We start from an 86-residue minibinder that lays a helix and two strands against its target, a bacterial RidA family protein. Nothing here comes from measurement: every structure and every effect on binding is predicted.

The target's sequence is: MADIHHPLKARPKGARQHATAGPYSPVLEVDATRLVVISGQVAVDMSGAVVGSTIEEQTRATLENCAAQMASADCTLGDVFKVNIYLTDLAQWTRFNTVYEEMMPEPLPVRTAVQAVLLPGFLVEIEMWAVKSKD

The starting binder is: GELERAIRKVLRFARSLRARAKGNPKGRRAVRKAARKAIKALRDFARKNKGKKILFMATFRFTNNKGKKKVIVIAFSLRAPLNGNQ

Backbone model:
Amino acid sequence: MADIHHPLKARPKGARQHATAGPYSPVLEVDATRLVVISGQVAVDMSGAVVGSTIEEQTRATLENCAAQMASADCTLGDVFKVNIYLTDLAQWTRFNTVYEEMMPEPLPVRTAVQAVLLPGFLVEIEMWAVKSKD
Amino acid sequence: GELERAIRKVLRFARSLRARAKGNPKGRRAVRKAARKAIKALRDFARKNKGKKILFMATFRFTNNKGKKKVIVIAFSLRAPLNGNQ
Repeated sequence: MADIHHPLKARPKGARQHATAGPYSPVLEVDATRLVVISGQVAVDMSGAVVGSTIEEQTRATLENCAAQMASADCTLGDVFKVNIYLTDLAQWTRFNTVYEEMMPEPLPVRTAVQAVLLPGFLVEIEMWAVKSKD
Repeated sequence: GELERAIRKVLRFARSLRARAKGNPKGRRAVRKAARKAIKALRDFARKNKGKKILFMATFRFTNNKGKKKVIVIAFSLRAPLNGNQ
């Protein structure tokens, strides 16, 4: 059995999850010595242009932007414990989840997702909270 | 220096991913190969950008213990060393 471990975030032993739950943790205990929080990321390149026309392309670009922002504070997507997701069209939820599950390292963050109006051209926006050791 | 710390992070991250591919020899080999390629690419990119602040991204593609396709991205922000080895 693979042992998935992060020193600062862990699923409590009693945490429960329904059989059809998506790619998220229901509960995480977090040792919050230092928090790293990023602004909501969208599928944009360095010039400010929208990257990608499909939910799959935009999810990938958005998660890559999240990873890049986390790198500035010496974190990876594996250090993320909470993710907030804003989608313009919930009909695209399954397609979004396929890419998200591919790209997010375990142990998976707790997650909230809602439908929202976003700035023109963007299909998805993702905000993340991570934890790191102080040194 | 910063380059060596980034390389150690790639190796540490690769070890955690290989653990998630336990029982899948192809997946474990793919992760190791991706780590070697990432380290080579990182060193090459740093040499081309000596003294500059760079953002480097590495992608690991493998199938985990549950048969799920994973496409994991890690990123590094670092100042490339002047001698190419820091």

The binder's second strand runs along target residues E101 to P105, making backbone hydrogen bonds, and continues past the target's T76, A67 and A71. From the first strand, L55 and M57 rest on the target's A68 and E64. On the binder's helix, K9 forms a salt bridge with target D74, F13 lies against target P105, and R20 reaches target I4 and E106.

We begin on the second strand. Given V73->M, the variant is expected to fall far short of the starting design in binding the target. The binder's valine only grazes the target's E64, A67, L77 and M103. With methionine, the binder cannot be placed reliably, so there are no new contacts to read. The longer side chain may not fit, but that is a guess. We keep the starting design.

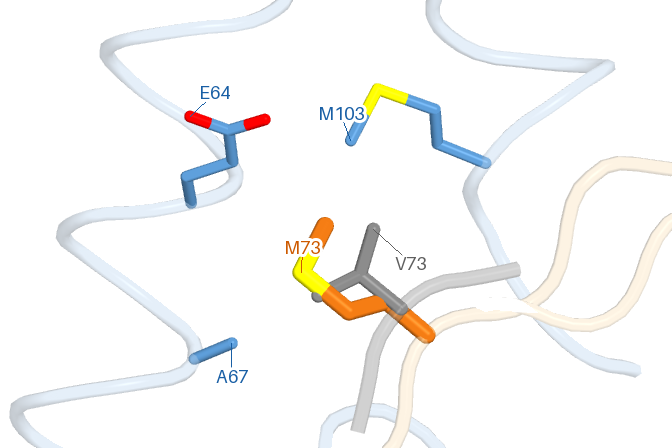
The binder's V73->M edit near target E64, A67 and M103, with the old side chain in gray, the new one in orange and target residues in blue. In every panel, a dashed line is a polar contact in that particular model; the text follows the consensus of the predictions, so the two can differ.

As a result of V73->P, a great deal of predicted affinity is gained over the start. Proline settles against the target's L77 and M103, which valine hardly reaches, although the binder's I72 lets go of M103. Its compact ring also restricts the backbone, so this hydrophobic spot seems to reward shape more than length. This becomes the best design so far.

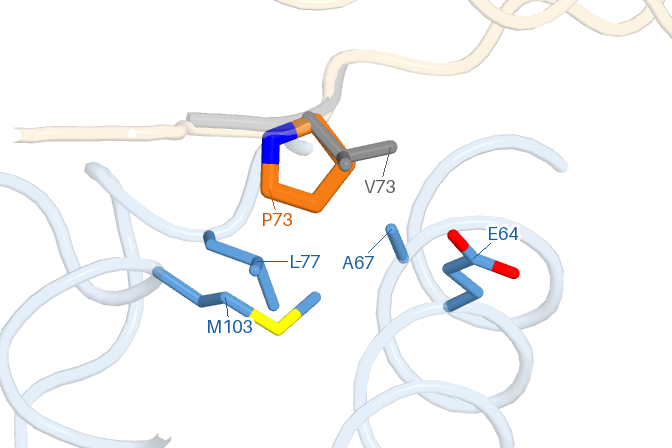
The V73->P edit, with target residues E64, A67, L77 and M103.

Under A19->S, on the binder's helix, the computed affinity hardly moves. Alanine leans on the target's I4, whereas the more polar serine finds no lasting partner. That small hydrophobic contact appears to be worth little, and the edit is not carried forward.

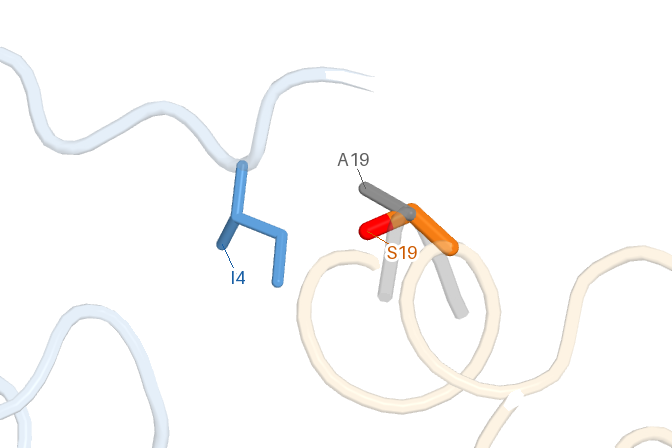
The A19->S edit beside the target's I4.

The next step combines two edits. With R20->N and F76->V in place, predicted binding rises sharply. In the best design so far, R20 merely lies against target E106; the shorter asparagine keeps that contact and hydrogen bonds to the E106 backbone, a job that suits an amide. At binder position 76, phenylalanine and valine both just brush target A71. Elsewhere, the binder's K70 and I72 gain packing on target E102 and M103 respectively, while its A19 leaves target I4. We cannot divide the credit between the edits, and both are carried forward.

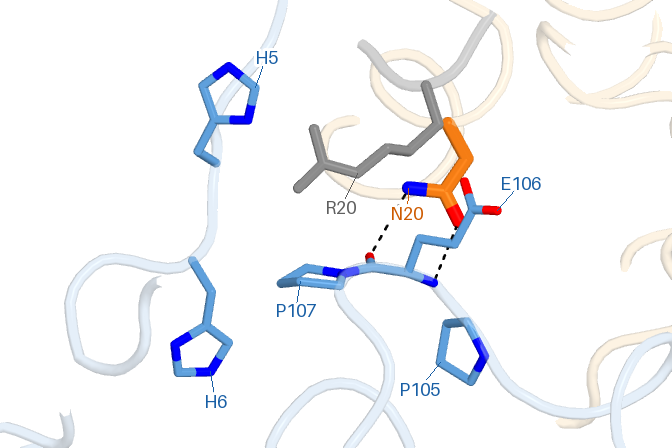
The R20->N edit, with target residues H5, H6, P105, E106 and P107.

Given I72->V, the variant is expected to roughly equal the best design so far. On the second strand, isoleucine spans the target's M103, M104 and P105. Valine, a carbon smaller, holds only P105, and the binder's K70 stops resting on target E102. Some of this packing is apparently dispensable, but we stay with isoleucine.

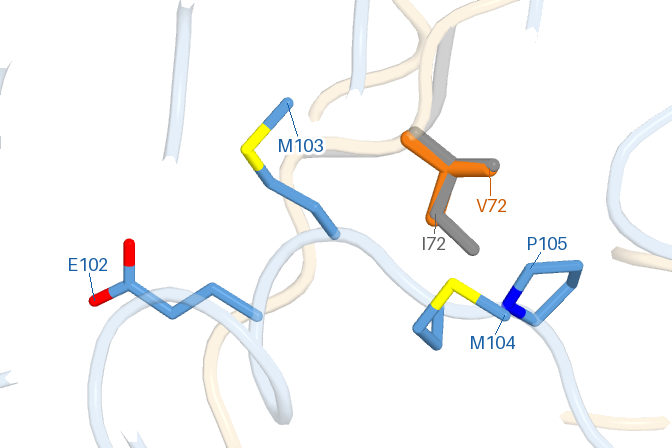
The I72->V edit alongside target residues E102 to P105.

As a result of F13->Y and K69->R, modelled affinity is lost. The binder's F13 sits against target T76 and P105, and tyrosine retains only T76. On the second strand, arginine turns lysine's packing on target E102 into a salt bridge. The binder also loses the hydrogen bond from its N64 to target E106, and the contact of its I74 with target T76. Perhaps the added hydroxyl displaces the ring, but either edit could be responsible, and neither is kept.

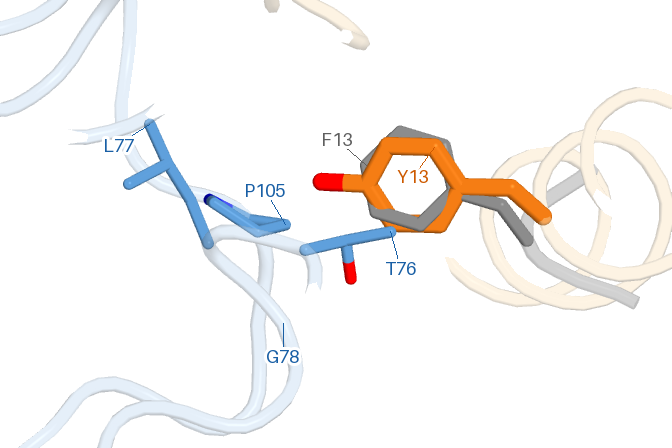
The F13->Y edit, with target residues T76, L77, G78 and P105.

Under K70->I, the predicted affinity of this binder moves steeply downward. This second-strand lysine hydrogen bonds to the backbone of target E101 and M104 and lies along E102. Isoleucine only skims E101 and E102, and the binder's N20 and N64 both lose their hold on target E106. A target helix ends here, and such ends expose carbonyl oxygens, so lysine probably supplies an anchor that a hydrocarbon cannot. K70 stays.

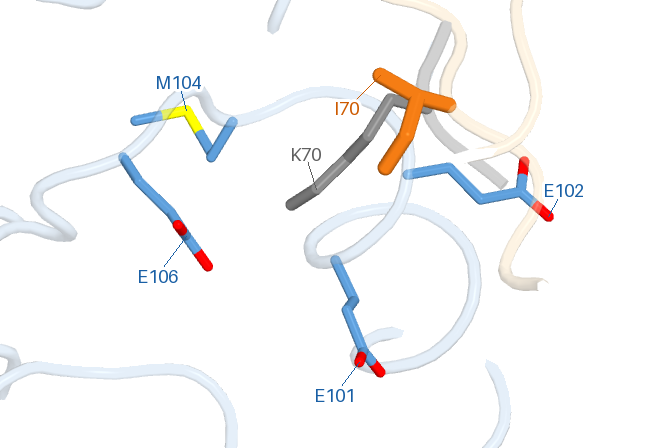
The K70->I edit among the target's E101, E102, M104 and E106.

With R18->L in place, computed binding stays about level. In this comparison, neither arginine nor leucine makes a persistent contact from the binder's helix to the target, which probably explains why removing the charge matters so little. We leave the edit behind.

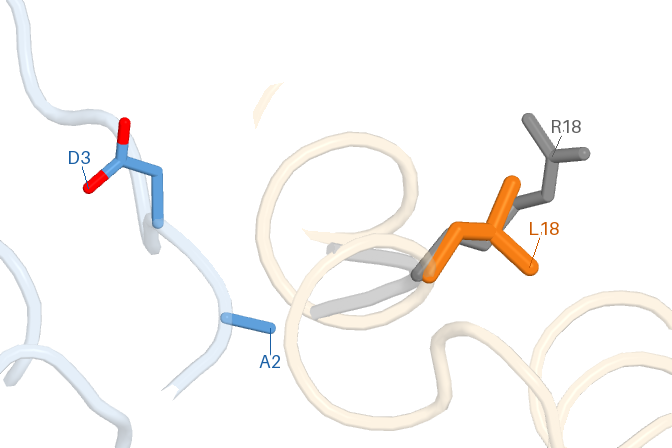
The R18->L edit, shown with the target's A2 and D3.

Given A75->W, the variant is expected to bind far more weakly than the best design so far. This second-strand alanine sits against A67 on a target helix. Tryptophan touches target A67 and A68 and even hydrogen bonds to the backbone of E64, but the binder's F13 comes off target P105 and its L55 comes off A68. The likely reading is that the bulky ring props open a close-fitting interface, so local gains can mislead. We keep alanine.

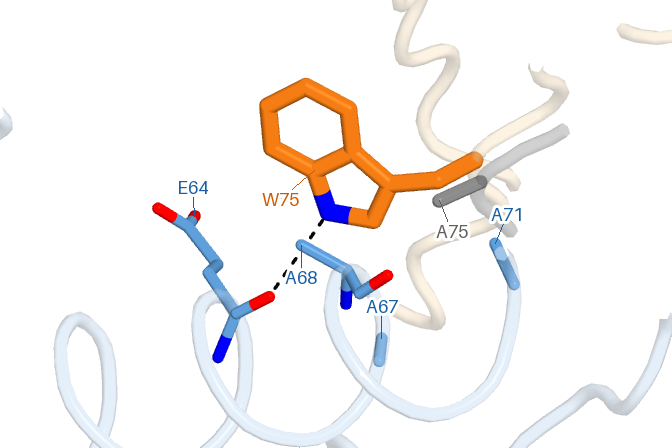
The A75->W edit, with target residues E64, A67, A68 and A71.

As a result of K9->I, on the binder's helix, predicted affinity is gained. Lysine lies against target D74 and T76 and forms a salt bridge with D74; isoleucine keeps only the packing on D74. Meanwhile, the binder's R5 takes up a salt bridge with D74, and its R12 forms another with target D79. The binder's P73 also reaches target E64, while its K69 leaves target E102. Isoleucine may let the helix seat itself more favorably. This is now the best design so far.

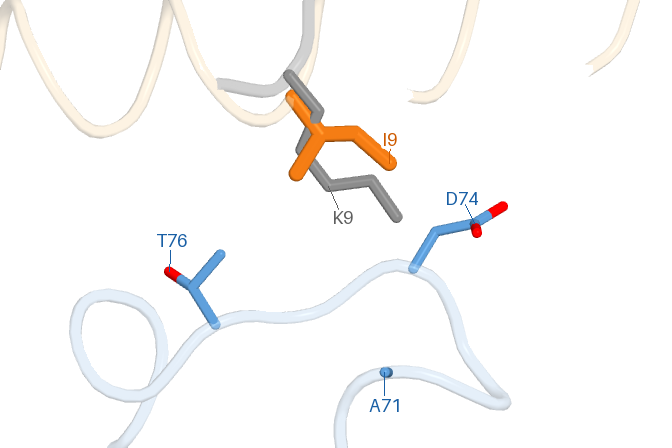
The K9->I edit near the target's A71, D74 and T76.

Under R5->M, the modelled affinity is essentially unmoved. The binder gives up its salt bridge to target D74, and methionine puts no stable contact in its place. That suggests this bridge alone does not account for the previous step, perhaps because water competes well for surface charges. R5 remains.

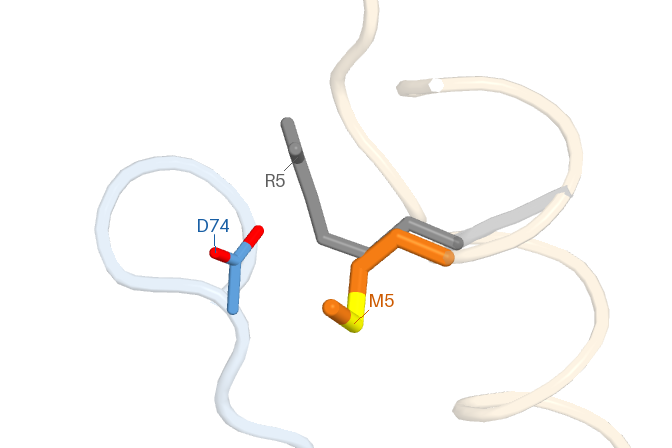
The R5->M edit beside the target's D74.

With K68->L in place, predicted binding stays much the same. This second-strand lysine scarcely meets target E101, whereas leucine rests against it, and the binder's K70 adds a salt bridge to target E106. The contacts do not explain why these additions bring no benefit, and the edit is not adopted.

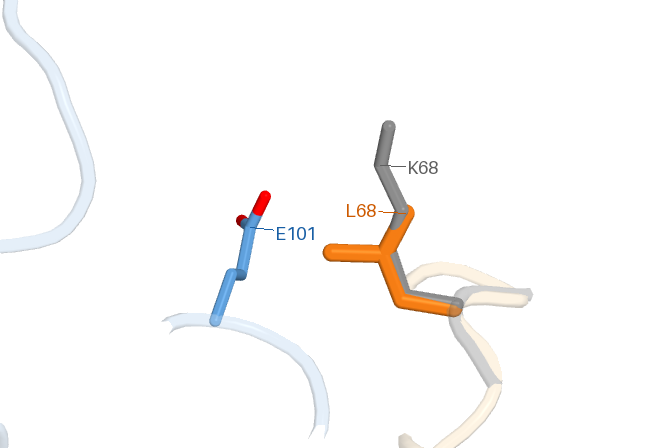
The K68->L edit next to the target's E101.

Given I72->V again, now in the design carrying I9, the variant is expected to about match the best design so far. This time valine holds target M103 and P105, giving up only isoleucine's contact with M104. The slightly smaller side chain thus seems tolerated in both backgrounds, and we continue with I72.

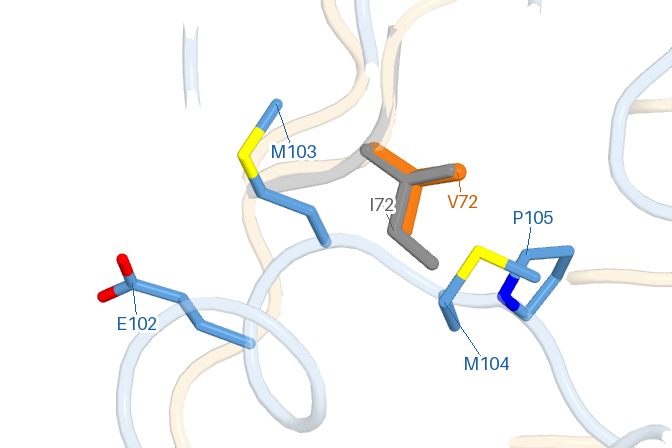
The I72->V edit, with target residues E102, M103, M104 and P105.

As a result of R5->K, computed affinity is neither clearly gained nor lost. Lysine preserves arginine's salt bridge with target D74 and also lies against that residue, while the binder's K69 returns to target E102. Since uncharged methionine does about as well, this helix position looks permissive. We retain arginine.

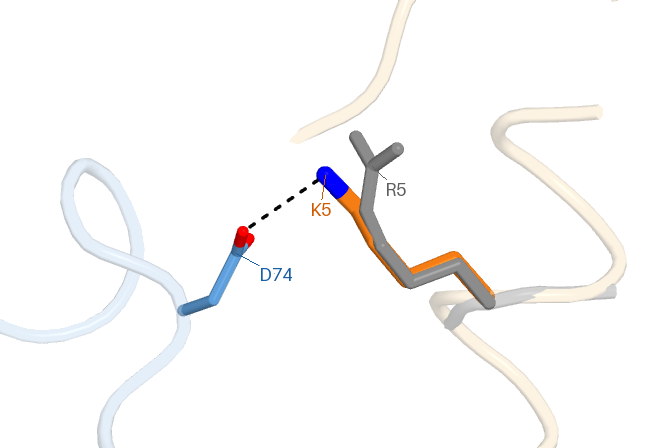
The R5->K edit, shown with the target's D74.

Under M57->K and I72->W together, predicted affinity moves a long way downward. On the first strand, methionine rests on target E64, but lysine fails to engage it despite the opposite charge. On the second, tryptophan covers target M103 to P105, just as isoleucine does. The binder's K22 gains a salt bridge with target D3, but its K70 loses the hydrogen bond to the target's M104 backbone, its N64 loses target E106, and its P73 loses target E64. The large ring may shift the strand, or the missing methionine may matter; this step cannot separate them. Both edits are dropped.

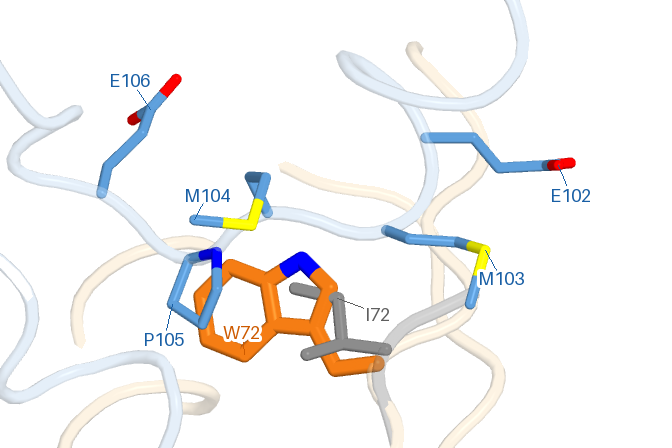
The I72->W edit alongside target residues E102 to E106.

With V71->A in place, modelled binding stays roughly level. The binder's hydrogen bond to target E102 runs from backbone to backbone, and it survives the change of side chain, which is probably why the edit is tolerated. Alanine also nestles against E102, while the binder's F13 slips off target P105. V71 stays.

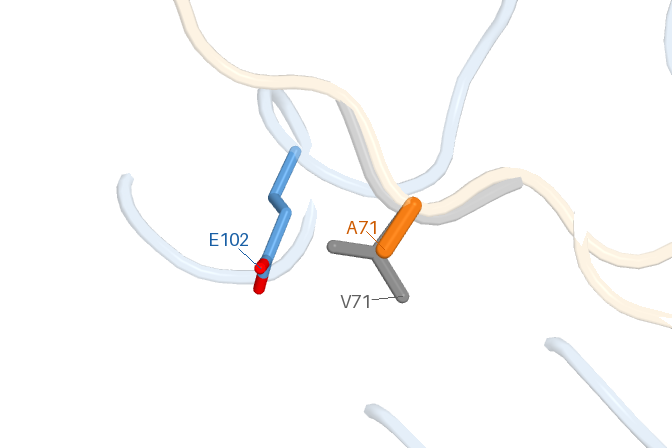
The V71->A edit beside the target's E102.

The best design overall carries K9->I, R20->N, V73->P and F76->V. It is predicted to bind far better than the start, and its interface is modelled with confidence.

Its sequence is: GELERAIRIVLRFARSLRANAKGNPKGRRAVRKAARKAIKALRDFARKNKGKKILFMATFRFTNNKGKKKVIPIAVSLRAPLNGNQ

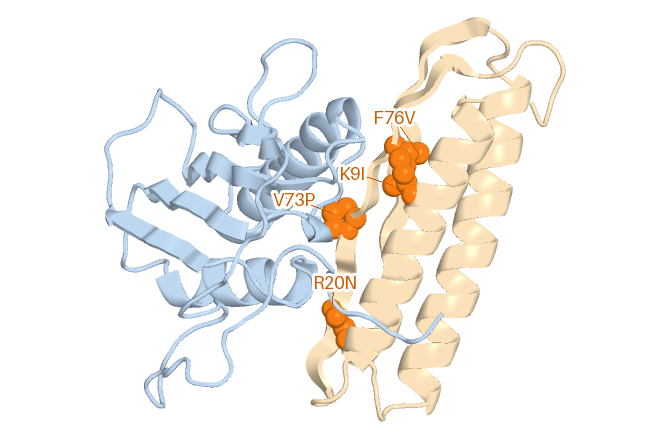
The whole final complex, with the target in pale blue, the binder in pale orange and the side chains that differ from the start as orange spheres.

So what does this target want from a binder? The predictions favor a closely fitted strand, with lysine at binder position 70 to hydrogen bond to the target's E101 and M104 backbone, and a backbone at 71 that pairs with target E102. They favor isoleucine or valine at 72 against target P105, proline at 73 against target L77 and M103, and a small alanine at 75 facing target A67. On the binder's helix, they prefer isoleucine to lysine at 9, and they favor N20, which bonds to the target's E106 backbone, though it is tested only together with V76.

The same predictions are indifferent to the edits tried at binder positions 5, 18, 19, 68 and 71. They argue against methionine at 73, isoleucine at 70 and tryptophan at 75, and against the pairs Y13 with R69 and K57 with W72. Above all, they favor preserving the hydrogen bonds to the target's backbone and avoiding bulk where the strand lies close to the target.